# Reviewing a minibinder against Neorickettsia ribose 5-phosphate isomerase B

A lone phenylalanine at the start of a helix is the most distinctive residue of this site on ribose 5-phosphate isomerase B from Neorickettsia. Alanines follow it along the helix, and nearby loops present a histidine, a cysteine and an arginine.

Target sequence: MRVSIGADHAGFALKAVLIDFFKARGCSPVDRGAYCSDVSDYPDFAKSVSLDVLDGRVDFGILICGSGIGMSITANRYKKIRAALCYDVRAAKMAREHNDANVLCLAGRALTVSRCLEIVEVFVSSEFSCEERHKKRIEKIDVGGE

Starting minibinder, 94 residues: GSEELIKVLEFYIDNPPSPEDFEDYIIDFIKVAKYLAQKGKNSKELRRLDKRMEELLEEYEEAVEKGEPDDATVEEMIKKFKEMLKELLKILRR

Folding the sequences together gives this model.
Amino acid sequence: MRVSIGADHAGFALKAVLIDFFKARGCSPVDRGAYCSDVSDYPDFAKSVSLDVLDGRVDFGILICGSGIGMSITANRYKKIRAALCYDVRAAKMAREHNDANVLCLAGRALTVSRCLEIVEVFVSSEFSCEERHKKRIEKIDVGGE
Amino acid sequence: GSEELIKVLEFYIDNPPSPEDFEDYIIDFIKVAKYLAQKGKNSKELRRLDKRMEELLEEYEEAVEKGEPDDATVEEMIKKFKEMLKELLKILRR
Repeated sequence: MRVSIGADHAGFALKAVLIDFFKARGCSPVDRGAYCSDVSDYPDFAKSVSLDVLDGRVDFGILICGSGIGMSITANRYKKIRAALCYDVRAAKMAREHNDANVLCLAGRALTVSRCLEIVEVFVSSEFSCEERHKKRIEKIDVGGE
Repeated sequence: GSEELIKVLEFYIDNPPSPEDFEDYIIDFIKVAKYLAQKGKNSKELRRLDKRMEELLEEYEEAVEKGEPDDATVEEMIKKFKEMLKELLKILRR
């Protein structure tokens, strides 16, 4: 499993914990920043992570900001990105099983680290159900705005 | 392990954030300290560190309520927080 991770100021240390979490499981994530305290805008990190997913460099993206909302909005501007903002494990499971979400957005200020790790674990371990009704809906999502 | 978290700590100890980023920075590390304390290793020491970090955040928040603190005031808080990050780094390296 290959993962790309990006965070703004609200998730520098959380991103480090996530990278260590994946490394402990034999995965070395691609870190797309932010790096350090340098001024940078969350849309830039959302773009980098989304492109990693679209170009097939990774299987999943993870994006962290204060609420997760800005990351979700930005990532979903990229065609065939299906970014899911998840506040609990049930949302993460459903995002994968029903929506074939390929990017997870986390609320770095709103959630505890333990909750984020549980959400991440469920997201990356859940599989798309492959039911035809879900496939048809995903096709509509992916051509939306054309 | 904690290899990536240690690298991040080492960086921020040597490269403290700007005053405008302090709140996000301290909240982020408070959350990590709480998480580490829940894992059971060094939990008493980590809870004491977390409490000190939270007290500093409260000091910052009170200053904001009275009018935005100037950069010099926040820089002094950053120096205090840097010492707390050094303590956290020491715990992680055990």

Every structure and outcome here was computed, and none was measured. Each design carried one mutation relative to the best design so far, called the parent.

## 1. Tyrosine in place of Asp28

Predicted affinity with tyrosine in place of Asp28, in the binder's second helix, was severely compromised. The aspartate had hydrogen-bonded to the backbone of target Phe12, Ala13 and Leu14, whereas the tyrosine design could not be placed reliably on the target. A carboxylate suits the exposed amides at the start of a helix, and losing this cap probably explains the result.

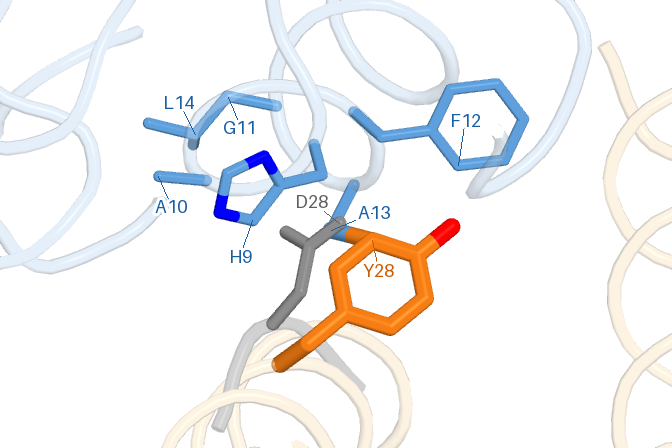
Tyrosine (orange) in place of binder Asp28 (gray), with target His9 through Leu14 in blue. Only one of the repeated predictions is pictured each time, with dashes for its possible hydrogen bonds; the description keeps to bonds found in a majority of the models.

## 2. Glutamine in place of Ser18

Glutamine in place of Ser18 left the binder's modelled hold about as it was. Neither side chain made lasting contact with the target from this position, in the loop between the binder's first two helices.

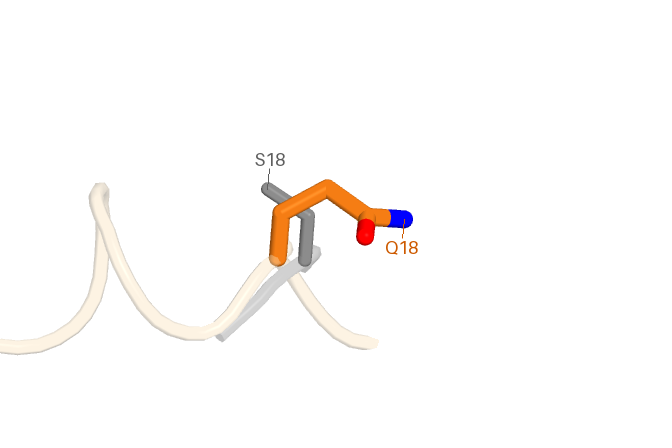
Glutamine in place of binder Ser18, with no target residue near enough to draw.

## 3. Aspartate in place of Ser18

Aspartate in place of Ser18 in the binder left predicted binding essentially as it stood. The added negative charge found no steady partner on the target, and serine was kept.

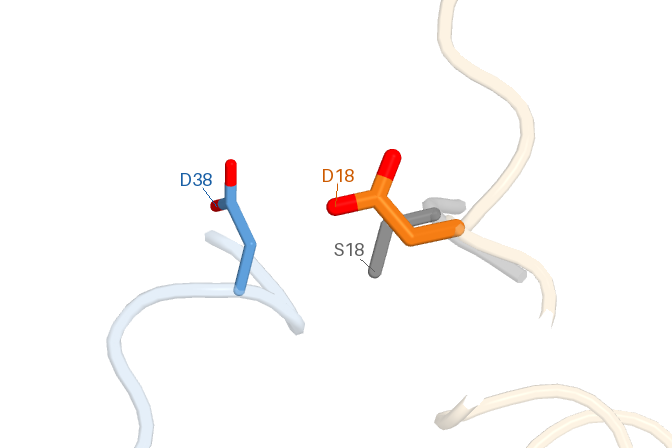
Aspartate in place of binder Ser18, with target Asp38.

## 4. Glycine in place of Lys31

Swapping in glycine for Lys31, in the second helix, was predicted to make a weaker binder. The lysine had hydrogen-bonded to the backbone of target Arg109 and Leu111, while glycine only grazed target Val113. Target Arg109 also traded its salt bridge with binder Glu23 for one with binder Asp28. The likely cost was the loss of a long side chain whose amine could reach backbone carbonyls, although glycine can also destabilize a helix.

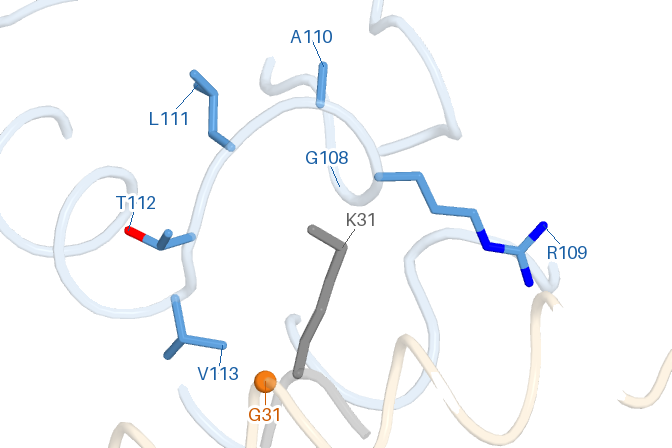
Glycine in place of binder Lys31, with target Gly108 through Val113.

## 5. Tryptophan in place of Asp28

Computed affinity with tryptophan in place of binder Asp28 fell sharply. The indole lay against target Ala10, Gly11, Ala13, Leu14 and Gly108 and hydrogen-bonded to the backbone of that Ala10, but the helix-capping bonds were gone. Binder Phe29 and Val32 also lost contacts with the target helix. As with tyrosine, aromatic bulk seemed a poor substitute for a small, well-placed carboxylate.

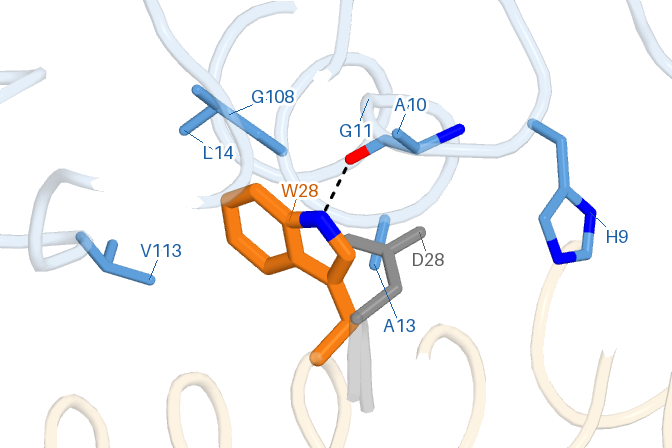
Tryptophan in place of binder Asp28, with target Ala10, Gly11, Ala13, Leu14 and Gly108.

## 6. Phenylalanine in place of Leu5

Phenylalanine in place of Leu5, in the binder's first helix, left the predicted hold much like the parent's. It retained the contact with target Ala16 and the backbone hydrogen bond with target Asp20. The ring also reached target Ala13, but binder Tyr35 lost touch with target Val17, perhaps an even trade.

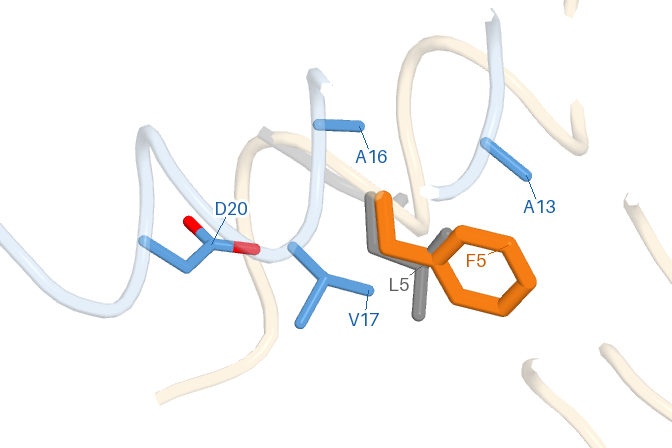
Phenylalanine in place of binder Leu5, with target Ala13, Ala16, Val17 and Asp20.

## 7. Glutamate in place of Pro17

Glutamate in place of Pro17 in the binder greatly weakened predicted binding. This loop proline had made no persistent target contact, yet without it no dependable bound arrangement emerged. The contacts do not explain this. Proline's rigidity may have helped to position the flanking helices.

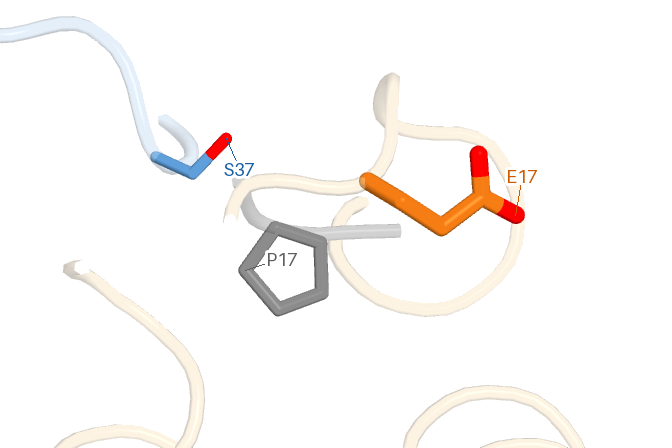
Glutamate in place of binder Pro17, overlaid on the parent's pose, with target Ser37.

## 8. Alanine in place of Val8

Swapping in alanine for Val8, in the first helix, gave a stronger predicted binder. Valine had rested against target Ala16, whereas alanine met target Phe12. Binder Phe29 now reached that ring too, and binder Phe11 gained contact with target Tyr35. The smaller side chain plausibly let both helices settle around the target's phenylalanine. This design became the parent.

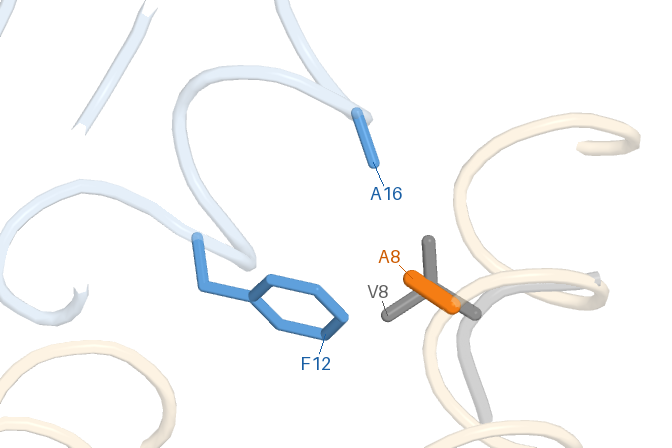
Alanine in place of binder Val8, with target Phe12 and Ala16.

## 9. Valine in place of Phe29

Predicted affinity with valine in place of Phe29, in the binder's second helix, was roughly unaltered. Valine gave up the ring's contacts with target Phe12 and Ala13, and binder Tyr25 also parted from target Phe12. That packing was apparently dispensable in this design, but the mutation brought no gain and was not kept.

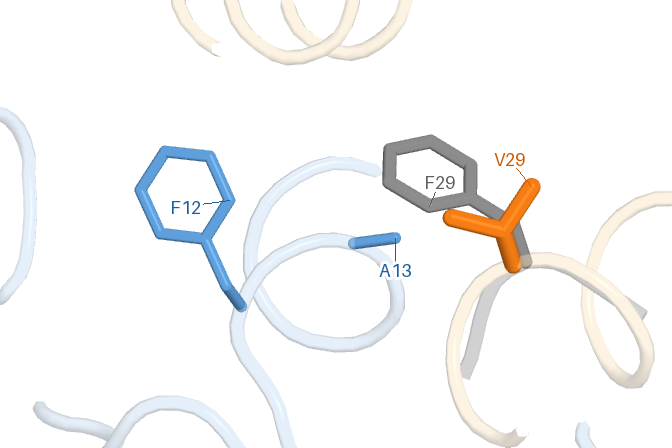
Valine in place of binder Phe29, with target Phe12 and Ala13.

## 10. Glutamate in place of Phe11

Glutamate in place of Phe11, in the binder's first helix, left the modelled hold tighter. It preserved the contacts with target Tyr35 and Cys36, added target Phe12, and hydrogen-bonded to the backbone of target Cys36. The mutation both introduced a polar group and removed a bulky ring, so the gain need not have come from the new bond; a slimmer side chain may simply have fitted better. It was carried forward alongside Ala8.

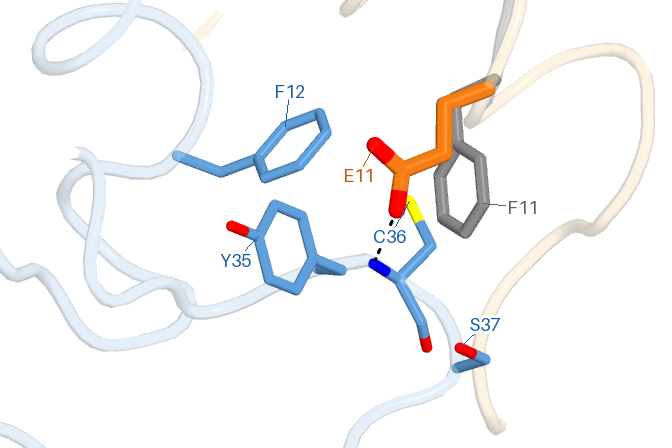
Glutamate in place of binder Phe11, with target Phe12, Tyr35, Cys36 and Ser37.

## 11. Isoleucine in place of Phe29

Isoleucine in place of Phe29 in the binder weakened computed binding drastically. Contact with target Phe12 and Ala13 gave way to a faint brush with target Ser37. The whole binder moved, and its Glu3 and Glu4 lost their backbone hydrogen bonds with target Asp20. Valine had been tolerated here, albeit in an earlier parent, so neither the missing ring nor side-chain branching alone explains the drop.

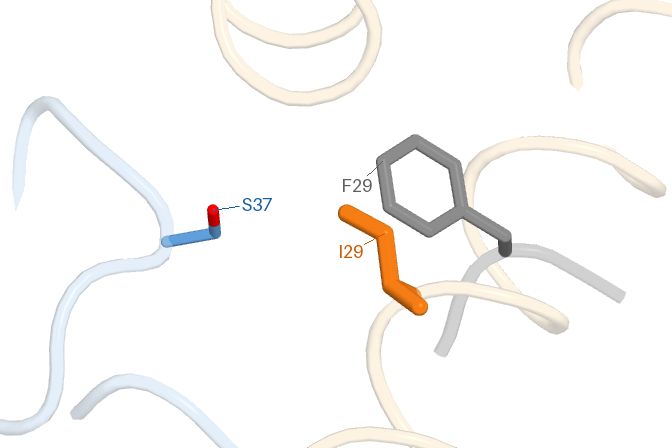
Isoleucine in place of binder Phe29, with target Ser37 and the parent overlaid on the new pose.

## 12. Histidine in place of Asp21

Swapping in histidine for Asp21, early in the second helix, was predicted to make a stronger binder. In the parent, aspartate only leaned against target His9, while histidine both touched it and hydrogen-bonded to it. Aspartate had made such a bond in the starting design, so the imidazole may have offered better reach or geometry in the current arrangement. His21 joined Ala8 and Glu11 in the parent.

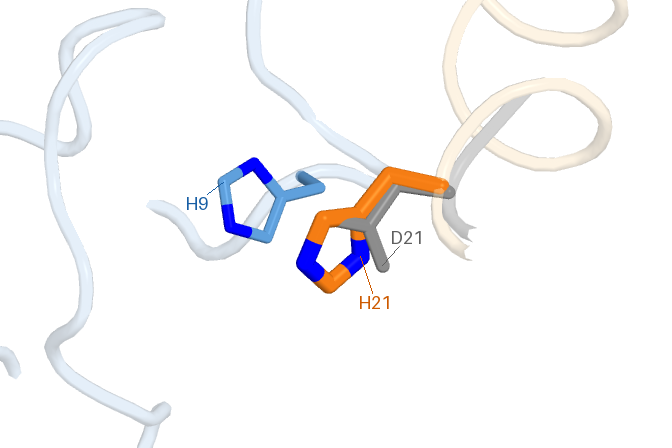
Histidine in place of binder Asp21, with target His9.

## 13. Valine in place of Lys31

Valine in place of Lys31 left the binder's predicted hold far looser. Valine sat against target Val113 but could not replace the hydrogen bonds to the backbone of target Arg109 and Leu111. The binder changed position, and its Glu3, Glu4 and Leu5 lost their backbone bonds with target Asp20. Together with the glycine result, this suggested a need for lysine's length and polar tip.

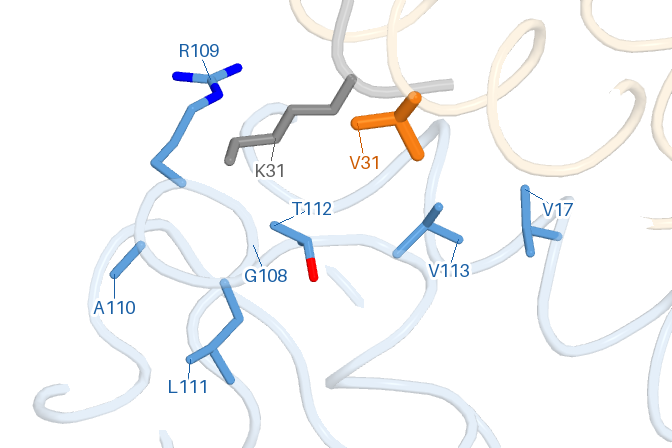
Valine in place of binder Lys31, with target Val17 and Gly108 through Val113.

## 14. Phenylalanine in place of Glu11

Modelled affinity with phenylalanine back in place of binder Glu11 was reduced. The ring touched target Phe12, Tyr35 and Cys36 as glutamate had, but made no hydrogen bond. Binder Pro17 also lost contact with target Cys36, and binder Ile27 with target Arg109. The reversal agreed with design 10, and the ring may have unsettled the surrounding fit.

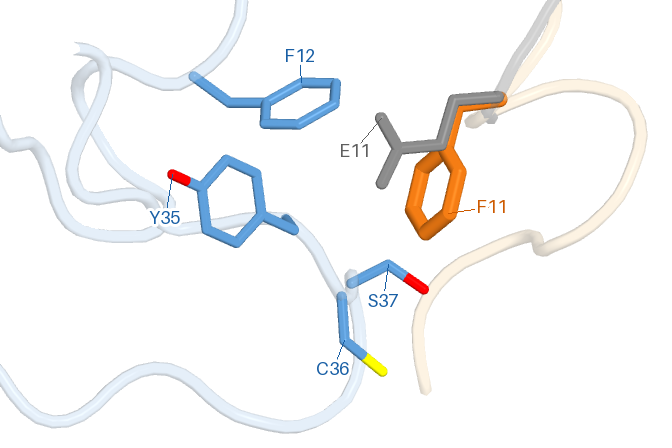
Phenylalanine in place of binder Glu11, with target Phe12, Tyr35, Cys36 and Ser37.

## 15. Tryptophan in place of binder Tyr35

Tryptophan in place of Tyr35 in the binder's second helix left predicted binding about the same. Tyrosine already lay against target Val113 and Leu117, and the larger ring extended to target Val17 and Ser114. Covering more of this mostly hydrophobic patch brought no evident benefit, so tyrosine stayed.

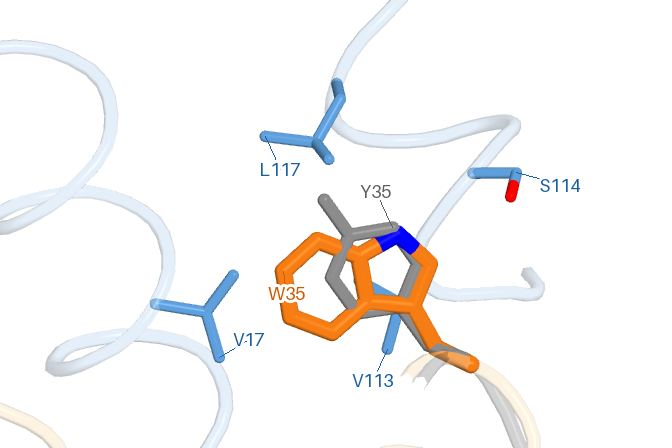
Tryptophan in place of binder Tyr35, with target Val17, Val113, Ser114 and Leu117.

## 16. Aspartate in place of Asn15

Swapping in aspartate for Asn15, in the binder's loop, gave a design predicted to bind about equally well. Asparagine had skimmed target Cys36, and aspartate skimmed target Ser37 as well. Both were probably too peripheral for the charge to matter.

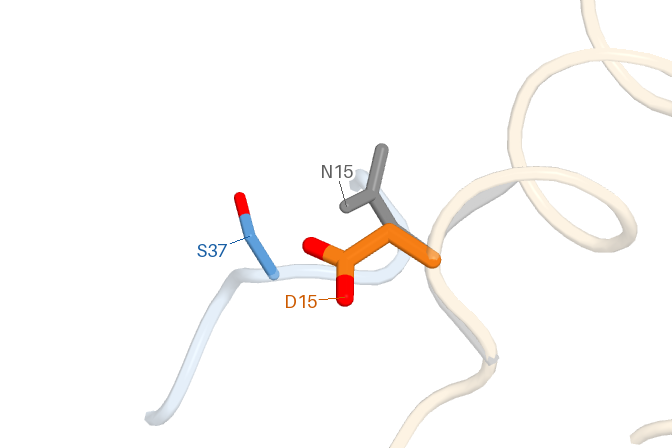
Aspartate in place of binder Asn15, with target Ser37.

## 17. Glutamine in place of Glu11

Predicted affinity with glutamine in place of binder Glu11 was essentially unaltered. Glutamine stayed against target Phe12 and Cys36 but lost the backbone hydrogen bond and the contact with target Tyr35. Binder Tyr25 also lost its hydrogen bond to target His9. Neither glutamate's charge nor its bond therefore appeared necessary.

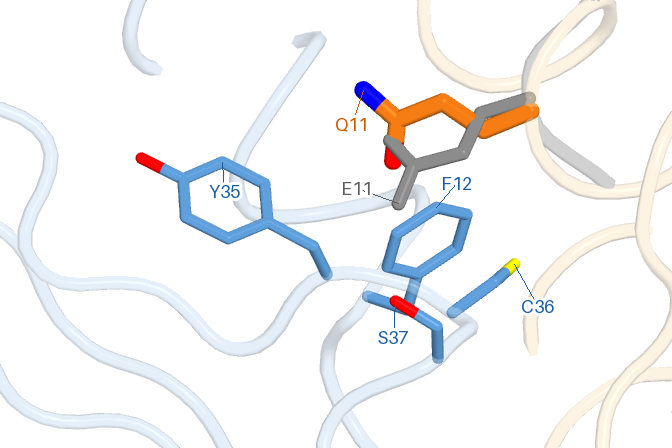
Glutamine in place of binder Glu11, with target Phe12, Tyr35, Cys36 and Ser37.

## 18. Isoleucine in place of Glu11

Isoleucine in place of binder Glu11 left the computed hold close to the parent's. It too met target Phe12 and Cys36 without a hydrogen bond, while binder Lys31 gained a bond to the backbone of target Gly108. With charged, neutral polar and aliphatic side chains faring alike, the earlier gain here most plausibly came from removing phenylalanine. Glutamate was retained.

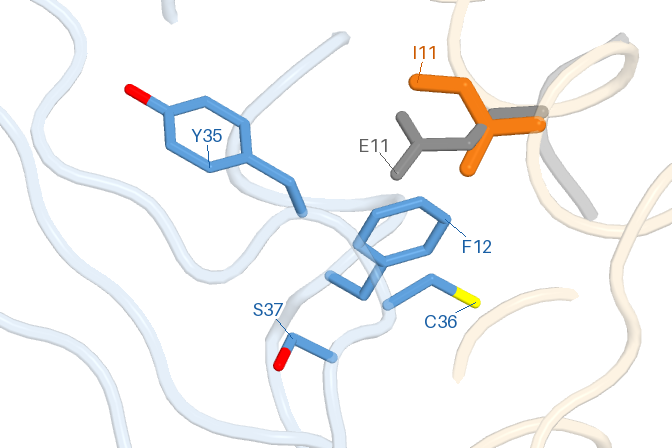
Isoleucine in place of binder Glu11, with target Phe12, Tyr35, Cys36 and Ser37.

## 19. Glutamate in place of Asp24

Glutamate in place of Asp24 in the binder's second helix weakened predicted binding. The salt bridge with target Arg109 survived, but the longer side chain lay along that arginine and left target His9 and Ala10. Binder Glu11 also lost contact with target Tyr35 and its bond to target Cys36. Since the charge was unchanged, aspartate's shorter reach probably mattered.

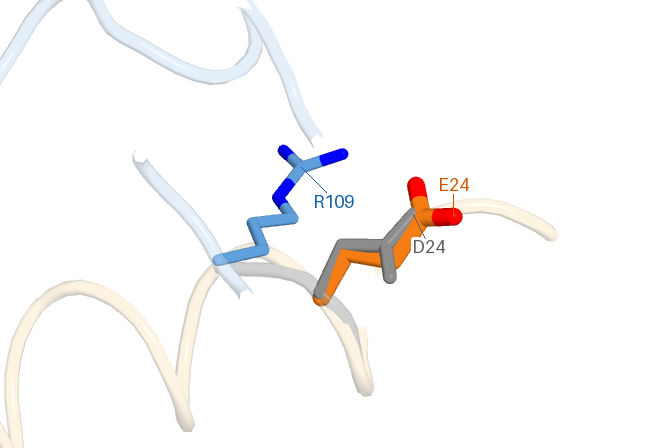
Glutamate in place of binder Asp24, with target Arg109 and the parent overlaid on the new pose.

## The final design and what the target wants

The best overall was design 12, which combined alanine in place of Val8, glutamate in place of Phe11 and histidine in place of Asp21. It was predicted to bind far better than the starting design, with a confidently modelled interface.

Final sequence: GSEELIKALEEYIDNPPSPEHFEDYIIDFIKVAKYLAQKGKNSKELRRLDKRMEELLEEYEEAVEKGEPDDATVEEMIKKFKEMLKELLKILRR

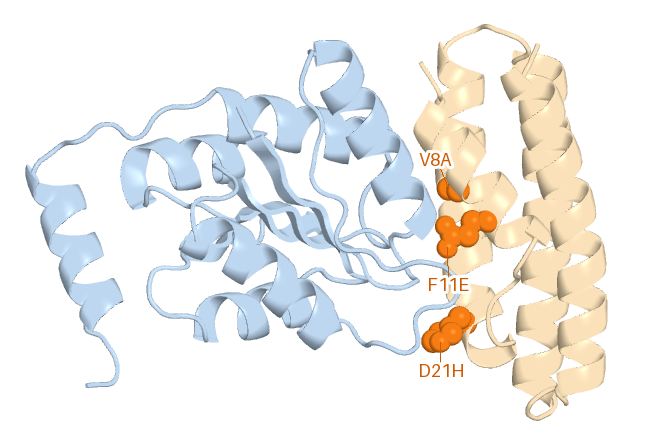
The final complex, with the target in pale blue, the binder in pale orange and the mutated binder side chains Ala8, Glu11 and His21 as orange spheres.

The predictions favored an interface carried by closely fitted polar side chains on the binder's second helix. Binder Asp28 capped the target helix at Phe12 through Leu14, and binder Lys31 reached the backbone of target Arg109 and Leu111. A short acid at binder position 24 paired with target Arg109 while staying against target His9, which also favored histidine over aspartate at binder position 21.

On the binder's first helix, the predictions favored leaving room around target Phe12, with alanine at position 8 and a nonaromatic side chain such as glutamate, glutamine or isoleucine at 11. Larger rings at binder positions 5 and 35 added contacts without predicted benefit, and the mutations at 15 and 18 made little difference.

In the binder, the predictions argued against aromatics at 28, short side chains at 31, a longer acid at 24, phenylalanine at 11 and glutamate in place of Pro17. They also made phenylalanine the prudent choice at 29, where valine was tolerated in one parent but isoleucine was very costly in another.